The target is the phage-like element PBSX protein XkdF, from an uncultured Caudovirales phage: MATRSRIGVELEGGKVISVYCHHDGYISGVGTDLMEKFPNGTDSSEVEEYIKEGDRSSVDLSYKEWRDERCPPKRRETVSLFFDGDIEEYGYLYTAEGEWLVKKSGSQVERDPVPLAYVLSGTVNI

The starting design is an 87-residue minibinder: GIYYYKELVNKLKKLGFSDEEIDEEIIEQAELSEDDEIDFIAYKIMYFVDALLNPEEYLYVDEETKEKIRENIKNLLDELYELAKSQ

Predicted complex (target, then binder):
Amino acid sequence: MATRSRIGVELEGGKVISVYCHHDGYISGVGTDLMEKFPNGTDSSEVEEYIKEGDRSSVDLSYKEWRDERCPPKRRETVSLFFDGDIEEYGYLYTAEGEWLVKKSGSQVERDPVPLAYVLSGTVNI
Amino acid sequence: GIYYYKELVNKLKKLGFSDEEIDEEIIEQAELSEDDEIDFIAYKIMYFVDALLNPEEYLYVDEETKEKIRENIKNLLDELYELAKSQ
């Protein structure tokens, strides 16, 4: 059973583009991998190009399934609408300010997203 | 995860997939399955179907891309059915 995630980037003007990521969506999986690949402070255009590649099995496509049949990114009108999704267990967003935010989704969750760095450091638990 | 199989079946019919291409009973089984590969395929189908229904909400979905997505859905449904039958 996969722990699924959405991975997005905030565009100029506050809209978001995002893709589905099937495997390892929990903090120590996708969270760790995203921060390693695109540390806070990375130019958001690099993350945008990554998201434009389409949906993915994992952060680095380490799983072989369906690498060549990728659904294009979906636009969301706002950061809030990106995080309101509840199909995936986790949402990861690279902001226009150059930092990752994360939210654990669920039908009973009414929480603001938090900096991924704080969760990775143990400062915040989600 | 749960994705409401009736909603997916209705969307596939709206997109013009035939009754022969849509196996509602197996799609229902796929929703209830704990198999990771079935789950992955089901979510890919859901997103491709959404892209055909709402192409303006996606990047790079022109008419040529719609045809490729339709072909991808057919192939994914076939694979889903083969995996579900092997349960």
């Amino acid at each position: 059973m996969a722990t699924r995630s959405r991975i997005g980037v905030e565009l100029e003007g506050g809209k978001v583009i995002s893709v589905y990521c099937h495997h390892d969506g929990y903090i120590s999986g996708v969270g760790t991998d995203l921060m390693e690949k695109f540390p806070n402070g990375t130019d958001s255009s690099e993350v945008e190009e990554y998201i434009k590649e389409g949906d993915r099995s994992s952060v680095d496509l380490s799983y072989k399934e369906w690498r060549d049949e990728r659904c294009p990114p979906k636009r969301r009108e706002t950061v809030s609408l990106f995080f309101d999704g509840d199909i995936e267990e986790y949402g990861y967003l690279y902001t226009a300010e150059g930092e990752w935010l994360v939210k654990k989704s669920g039908s009973q969750v009414e929480r603001d997203p938090v900096p991924l760095a704080y969760v990775l450091s143990g400062t915040v638990n989600i | 995860g749960i994705y409401y199989y009736k909603e997916l079946v209705n969307k596939l019919k709206k997109l013009g997939f035939s009754d022969e291409e849509i196996d509602e009973e197996i799609i229902e089984q796929a929703e209830l399955s704990e198999d990771d590969e079935i789950d992955f395929i089901a979510y890919k189908i859901m997103y491709f179907v959404d892209a055909l229904l709402n192409p303006e909400e996606y990047l790079y979905v022109d008419e040529e891309t719609k045809e490729k997505i339709r072909e991808n859905i057919k192939n994914l449904l076939d694979e889903l059915y083969e995996l579900a039958k092997s349960q």

The binder's third helix lies across target Arg4, Tyr20 and His22, near the acidic target residues Asp55 and Glu88. The following binder loop runs along target Cys71 to Arg75, pairing backbone to backbone with Pro73 and Arg75, and the fourth helix meets target Glu69.

All structures and outcomes described here are computed, and none rests on a binding measurement. Every substitution is in the binder, and each variant is compared with the template, the best design up to that point.

## Variant 1

In p.Phe48Leu/p.Leu76Phe, the original Phe48 rests on target Arg70 and Cys71, while Leu76 has no lasting target contact. The result is a predicted loss of binding. Leu48 retains only Cys71, and Phe76 merely grazes target Arg67 and Glu69. Leucine probably covers this patch less well than the ring, although the two substitutions are not separated.

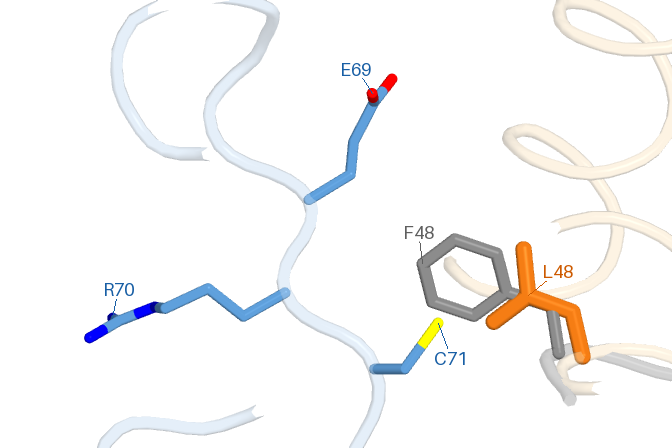
The p.Phe48Leu site, with the old side chain gray, the new one orange, and target Glu69, Arg70 and Cys71 blue. Only one of the repeated predictions is pictured each time, with dashes for its possible hydrogen bonds; the text counts only contacts that most of the models share.

## Variant 2

The pair p.Lys44His/p.Glu79Lys replaces a lysine that forms a salt bridge with target Asp55, touches Trp66 and hydrogen-bonds to the Glu69 backbone, along with a glutamate lacking stable contacts. It is predicted to diminish binding. His44 lies against target Tyr20 and Tyr63 instead. A short, mostly neutral side chain may suit this acidic neighbourhood less than a long cation.

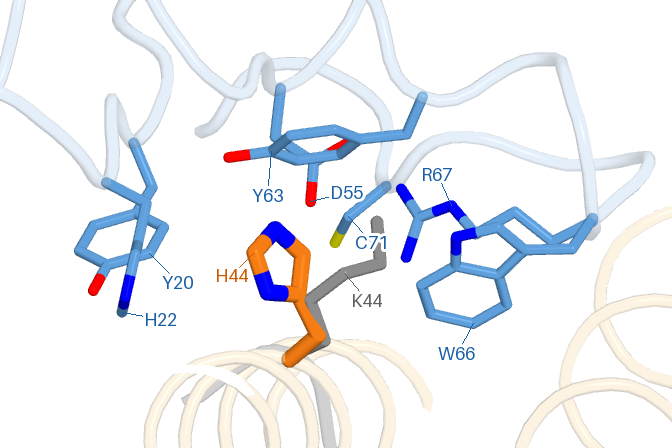
The p.Lys44His site among target Tyr20, Asp55, Tyr63 and Trp66.

## Variant 3

With p.Lys44Arg/p.Tyr60Phe, the same lysine changes alongside Tyr60, which only brushes target Lys52. A predicted gain follows, and this variant becomes the template. Phe60 settles against target Lys52 and Pro73, whereas Arg44 gives up the lysine's interactions and just reaches target Glu69. Closer loop packing or arginine's broader charged group could contribute, but the contacts do not establish which matters.

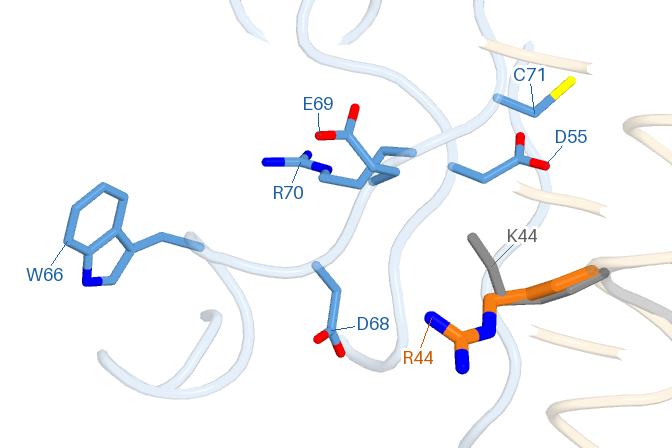
The p.Lys44Arg site with target Asp55, Trp66 and Glu69.

## Variant 4

Both substitutions in p.Tyr58Phe/p.Val61Ile fall in the loop, where Tyr58 contacts target Cys71, Pro73 and Lys74, and Val61 contacts target Pro72. Predicted binding diminishes. Ile61 keeps its partner, but Phe58 loses Pro73 and binder Leu59 leaves target Lys52. The fit here seems close enough for a missing hydroxyl or an added methyl group to disturb it.

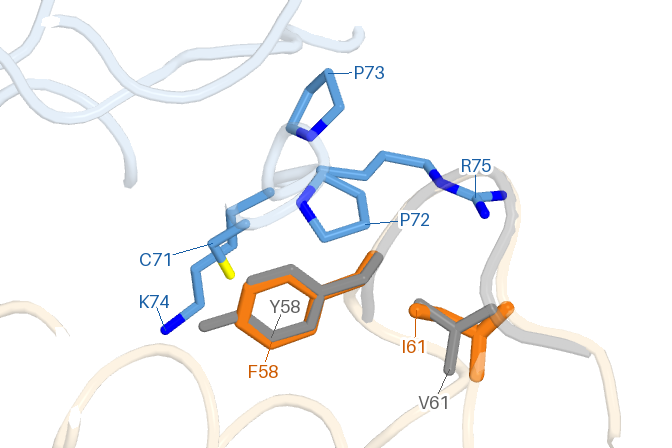
The p.Tyr58Phe/p.Val61Ile sites along target Cys71 to Arg75.

## Variant 5

In p.Phe40Glu/p.Asn72Gln, the outgoing Phe40 sits on target Tyr20, His22 and Ser57, and Asn72 on target Glu69. The outcome is a predicted loss. Glu40 keeps His22 and hydrogen-bonds to target Tyr63 but leaves Tyr20 and Ser57, while Gln72 stays on Glu69. The cost of placing a carboxylate in an aromatic patch is a plausible cause.

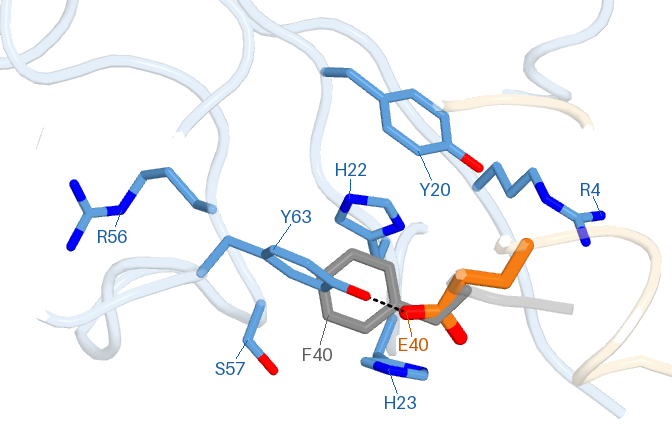
The p.Phe40Glu site beside target Tyr20, His22, Ser57 and Tyr63.

## Variant 6

The substitutions p.Ala51Met/p.Glu56Asp alter an alanine in faint contact with target Cys71 and a glutamate whose backbone hydrogen-bonds to target Arg75. The predicted loss is large. Asp56 preserves that bond, and Met51 reaches target Cys71 and Pro72, but binder Tyr58 loses Cys71 and Pro73. The bulkier methionine may crowd the tyrosine out of place.

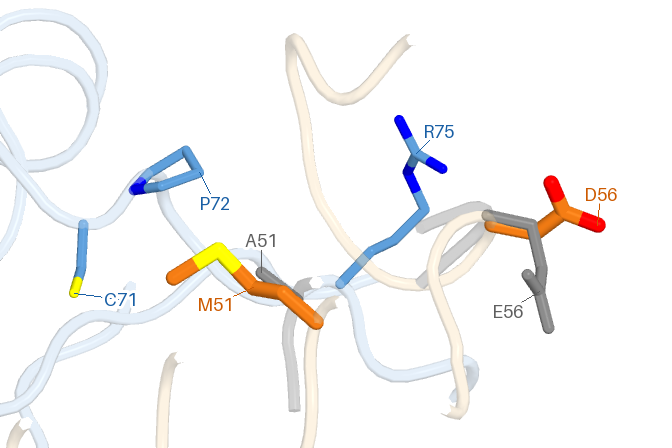
The p.Ala51Met/p.Glu56Asp sites with target Cys71, Pro72 and Arg75.

## Variant 7

Next, p.Tyr58Lys/p.Asn72Phe replaces the tyrosine on target Cys71, Pro73 and Lys74 and the asparagine on target Glu69. It is predicted to diminish binding sharply. The binder cannot be placed reliably, so the new contacts are unknown. Exchanging a packing ring for a positive charge beside Lys74 could be responsible, though Phe72 cannot be excluded.

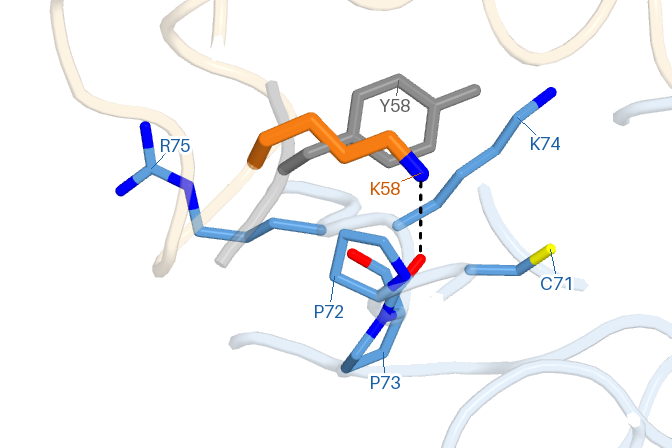
The p.Tyr58Lys site with target Cys71 to Arg75.

## Variant 8

In the template for p.Asp36Glu/p.Asn72Asp, Asp36 hydrogen-bonds to target His22 and Asn72 touches target Glu69. This variant brings a predicted loss. Glu36 trades the hydrogen bond for contact with target Met1, and Asp72 puts a negative charge next to Glu69. Either the lost bond or charge repulsion could account for the result.

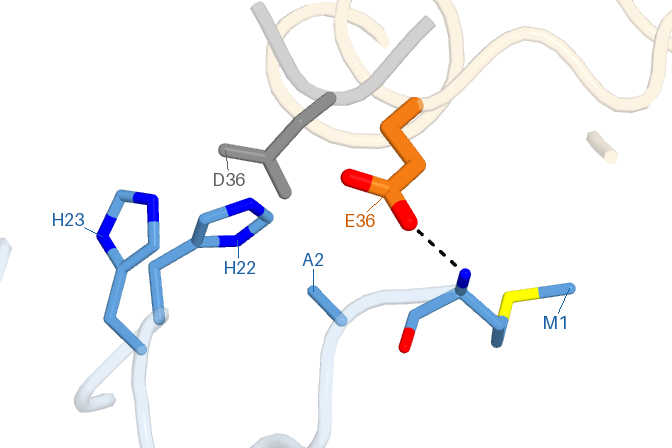
The p.Asp36Glu site near target Met1, Ala2, His22 and His23.

## Variant 9

The pair p.Asp39Trp/p.Tyr47Asp changes the third helix. Asp39 forms a salt bridge with target Arg4 and touches His22; Tyr47 lies on target Tyr20 and Cys71 and hydrogen-bonds to Glu88. A large predicted loss results. Trp39 only skims Arg4, as Asp47 does Cys71. The missing salt bridge and a new carboxylate near target Asp55 and Glu88 probably both hurt.

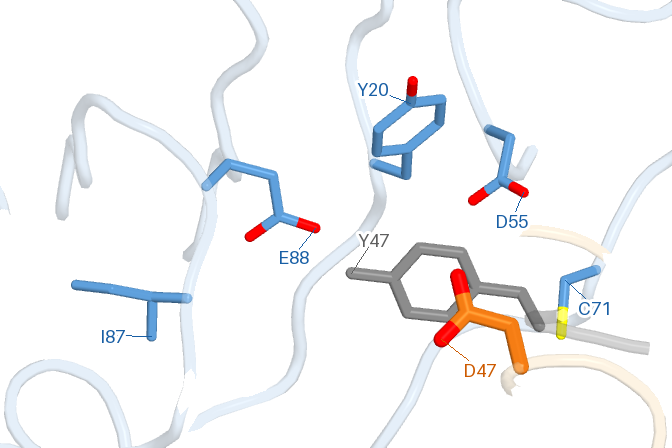
The p.Tyr47Asp site among target Tyr20, Asp55, Cys71 and Glu88.

## Variant 10

In p.Asp39Lys/p.Met46Phe, the aspartate paired with target Arg4 changes along with Met46, which rests on target Ile87. Binding is predicted to diminish. Phe46 still meets Ile87, but Lys39 loses the salt bridge and scarcely reaches target His22. Both replacements of Asp39 thus suggest that Arg4 favors an acidic partner.

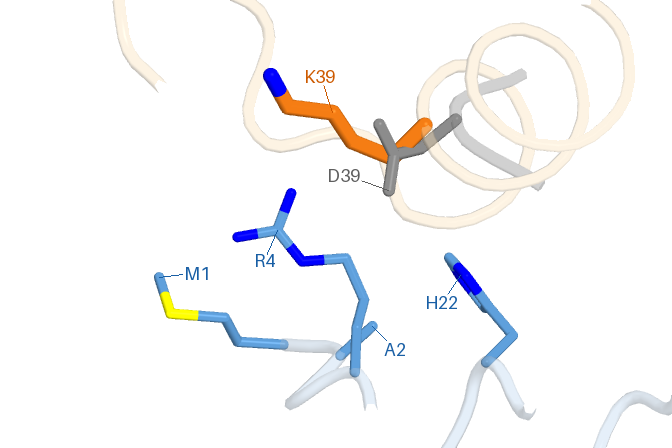
The p.Asp39Lys site with target Met1, Arg4 and His22.

## Variant 11

The loop substitutions p.Leu59Val/p.Phe60Glu affect a leucine touching target Ile17, Lys52, Pro73 and Arg75, and a phenylalanine touching Lys52 and Pro73. Predicted binding is essentially unchanged, and the template stays. Val59 loses Lys52 but keeps the other partners and its backbone bond to Pro73; Glu60 only grazes Arg75. The backbone pairing may matter more than contact with Lys52 or a ring at position 60.

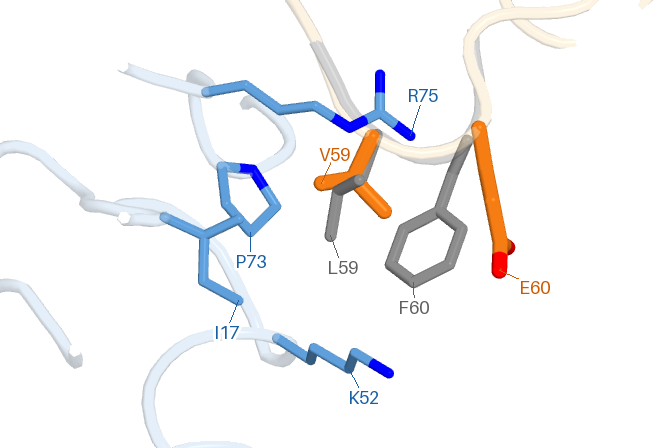
The p.Leu59Val/p.Phe60Glu sites beside target Ile17, Lys52, Pro73 and Arg75.

## Variant 12

With p.Tyr47Asn/p.Thr65Met, the tyrosine contacting target Tyr20, Cys71 and Glu88 is replaced, as is a threonine with no persistent partner. The pair is predicted to boost binding and is carried forward into the template. Asn47 hydrogen-bonds to target Asp55 and keeps Cys71, Met65 reaches target Asp68 and Pro72, and binder Glu57 gains a salt bridge with target Arg76. A neutral amide likely suits this acidic region better than aspartate, and methionine adds nonpolar packing, but neither can be credited alone.

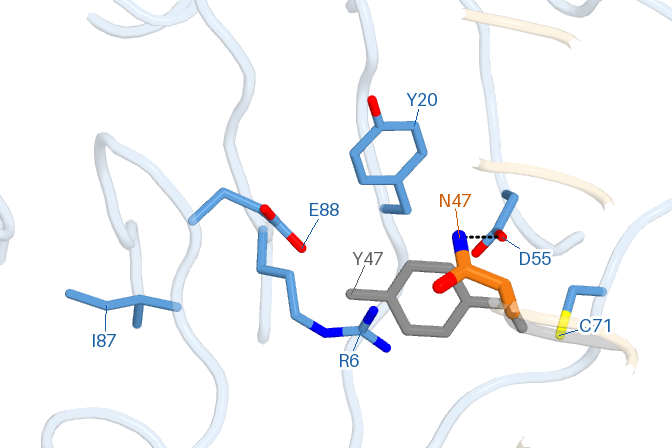
The p.Tyr47Asn site among target Tyr20, Asp55, Cys71 and Glu88.

## Variant 13

In p.Phe48Met/p.Glu57Val, the original Phe48 covers target Arg70 and Cys71, and Glu57 forms salt bridges with target Lys74 and Arg76. There is a predicted loss. Met48 keeps both partners, and Val57 retains packing with Lys74 and backbone pairing with target Arg75. The vanished salt bridges are a likely cause, though binder Asn47 and Met65 also lose target Asp55 and Pro72, respectively.

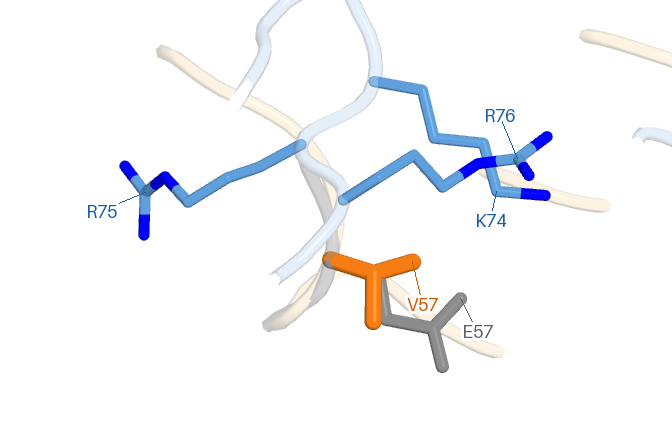
The p.Glu57Val site alongside target Lys74, Arg75 and Arg76.

## Variant 14

The substitutions p.Glu31Phe/p.Phe40Met involve a second-helix glutamate without stable target contacts and the ring now resting on target Tyr20, His22, Ser57 and Tyr63. The predicted effect is neutral, so neither is kept. Phe31 finds no partner, and Met40 holds only His22. A flexible hydrophobic side chain appears adequate here despite its narrower contact.

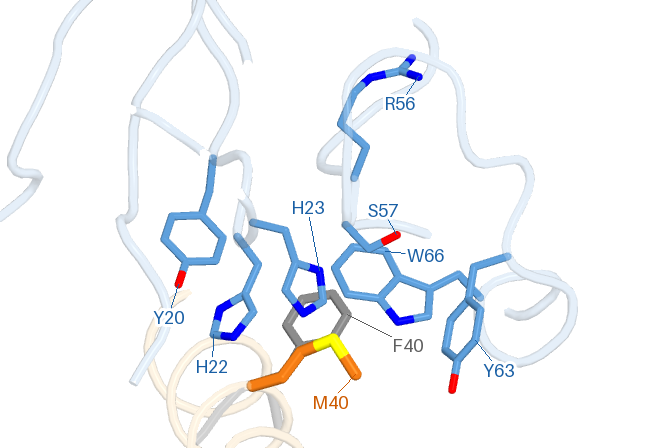
The p.Phe40Met site with target Tyr20, His22, Ser57 and Tyr63.

## Variant 15

In p.Phe48Val/p.Met65Asn, the residues replaced lie on target Arg70 and Cys71, and on target Asp68 and Pro72, respectively. Predicted binding diminishes greatly. Val48 touches only Cys71, and Asn65 makes no lasting contact. Removing nonpolar cover at two points on the same target segment probably explains this, and valine's low helix propensity may add to it.

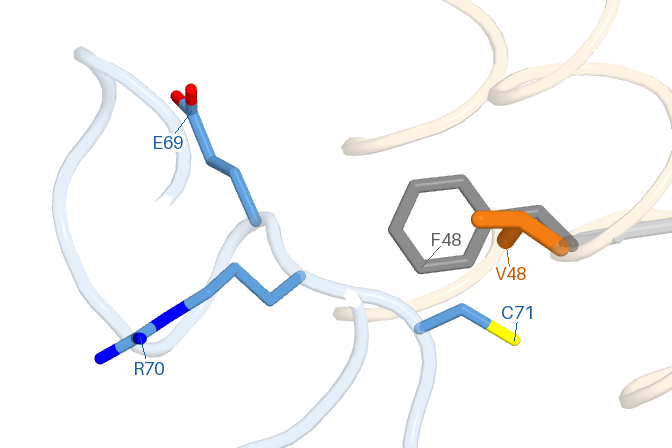
The p.Phe48Val site beside target Glu69, Arg70 and Cys71.

## Variant 16

The pair p.Glu28Arg/p.Phe40Met reverses a second-helix charge that has no steady partner and again replaces the ring on target Tyr20, His22, Ser57 and Tyr63. No appreciable change is predicted, and the template stands. Arg28 does not engage the target, while Met40 meets target His22 and Trp66. This alternative packing may offset the ring's lost contacts.

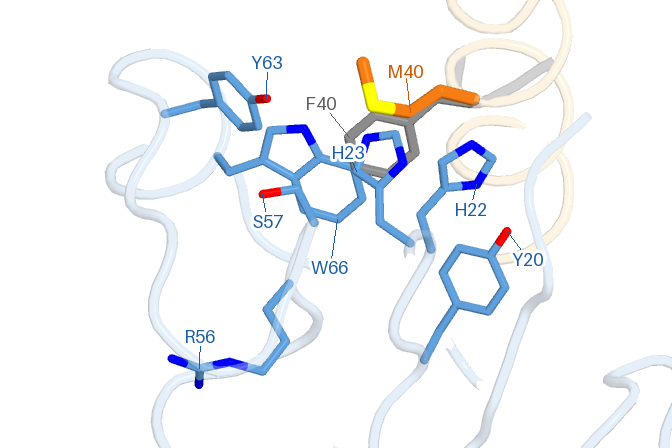
The p.Phe40Met site near target Tyr20, His22, Tyr63 and Trp66.

## Variant 17

Neither residue changed in p.Ile41Val/p.Glu67Lys, in the third and fourth helices, has a persistent target contact. Predicted binding stays about level, and the template is retained. Val41 and Lys67 likewise find no partners, which probably explains the tolerance.

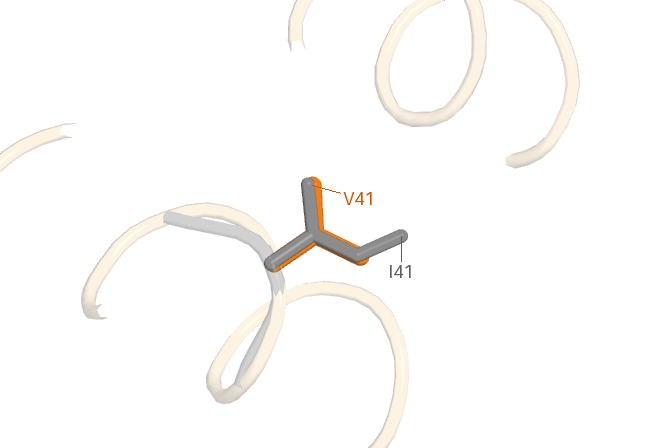
The p.Ile41Val site, with no target residue close enough to be drawn.

## Variant 18

In p.Lys14Glu/p.Phe40Met, a first-helix lysine without stable target contacts changes together with the ring on target Tyr20, His22, Ser57 and Tyr63. Neither gain nor loss is evident in the prediction, leaving the template in place. Glu14 stays unengaged, and Met40 again meets target His22 and Trp66. Similar results with different companion substitutions suggest that methionine itself is tolerated.

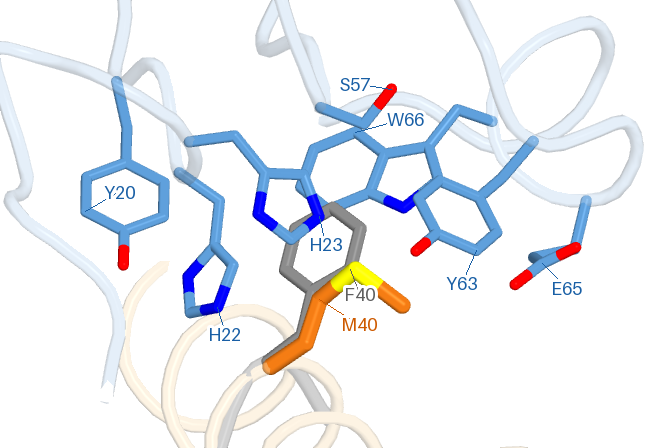
The p.Phe40Met site with target Tyr20, His22, Glu65 and Trp66.

## The resulting design and the target's preferences

The best design is variant 12, which carries p.Lys44Arg/p.Tyr47Asn/p.Tyr60Phe/p.Thr65Met and shows a large predicted gain over the start: GIYYYKELVNKLKKLGFSDEEIDEEIIEQAELSEDDEIDFIAYRIMNFVDALLNPEEYLFVDEEMKEKIRENIKNLLDELYELAKSQ

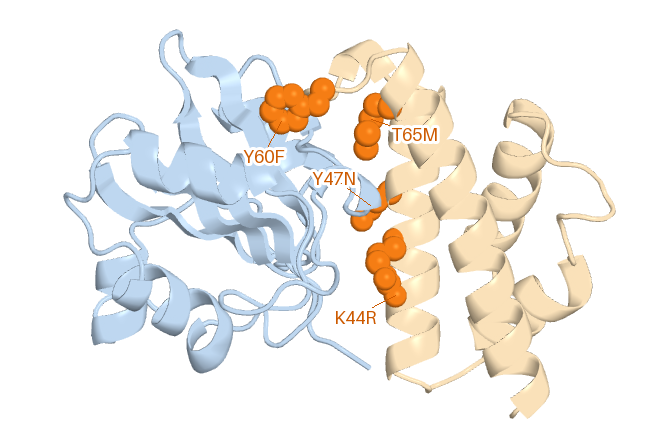
The whole final complex, with the target pale blue, the binder pale orange and side chains that differ from the start as orange spheres.

Because substitutions come in pairs, preferences at single positions remain inferences. Along the binder's third helix, the predictions favor aspartate at 36 for target His22 and His23, an acid at 39 for target Arg4, and phenylalanine or methionine at 40 against target His22. They also favor a long cation at 44, a neutral hydrogen-bonding residue at 47 facing target Asp55, and phenylalanine at 48 over target Arg70 and Cys71. Binder Tyr43 (on target Arg4 and Tyr20) and Asp50 (paired with target Lys74) belong to the interface but are untested.

In the loop and fourth helix, the favored binder pairs its backbone with target Pro73 and Arg75, offers Glu57 to target Lys74 and Arg76, and holds Tyr58 and Met65 against the target segment around Pro72 and Pro73. Binder positions 59 and 60 allow some latitude, and substitutions at 14, 28, 31, 41 and 67 appear to make little difference. The predictions disfavor acids at binder positions 40, 47 and 72, bulk at 51, removal of the acids at 39 and 57, and smaller side chains at 48, 58 and 65.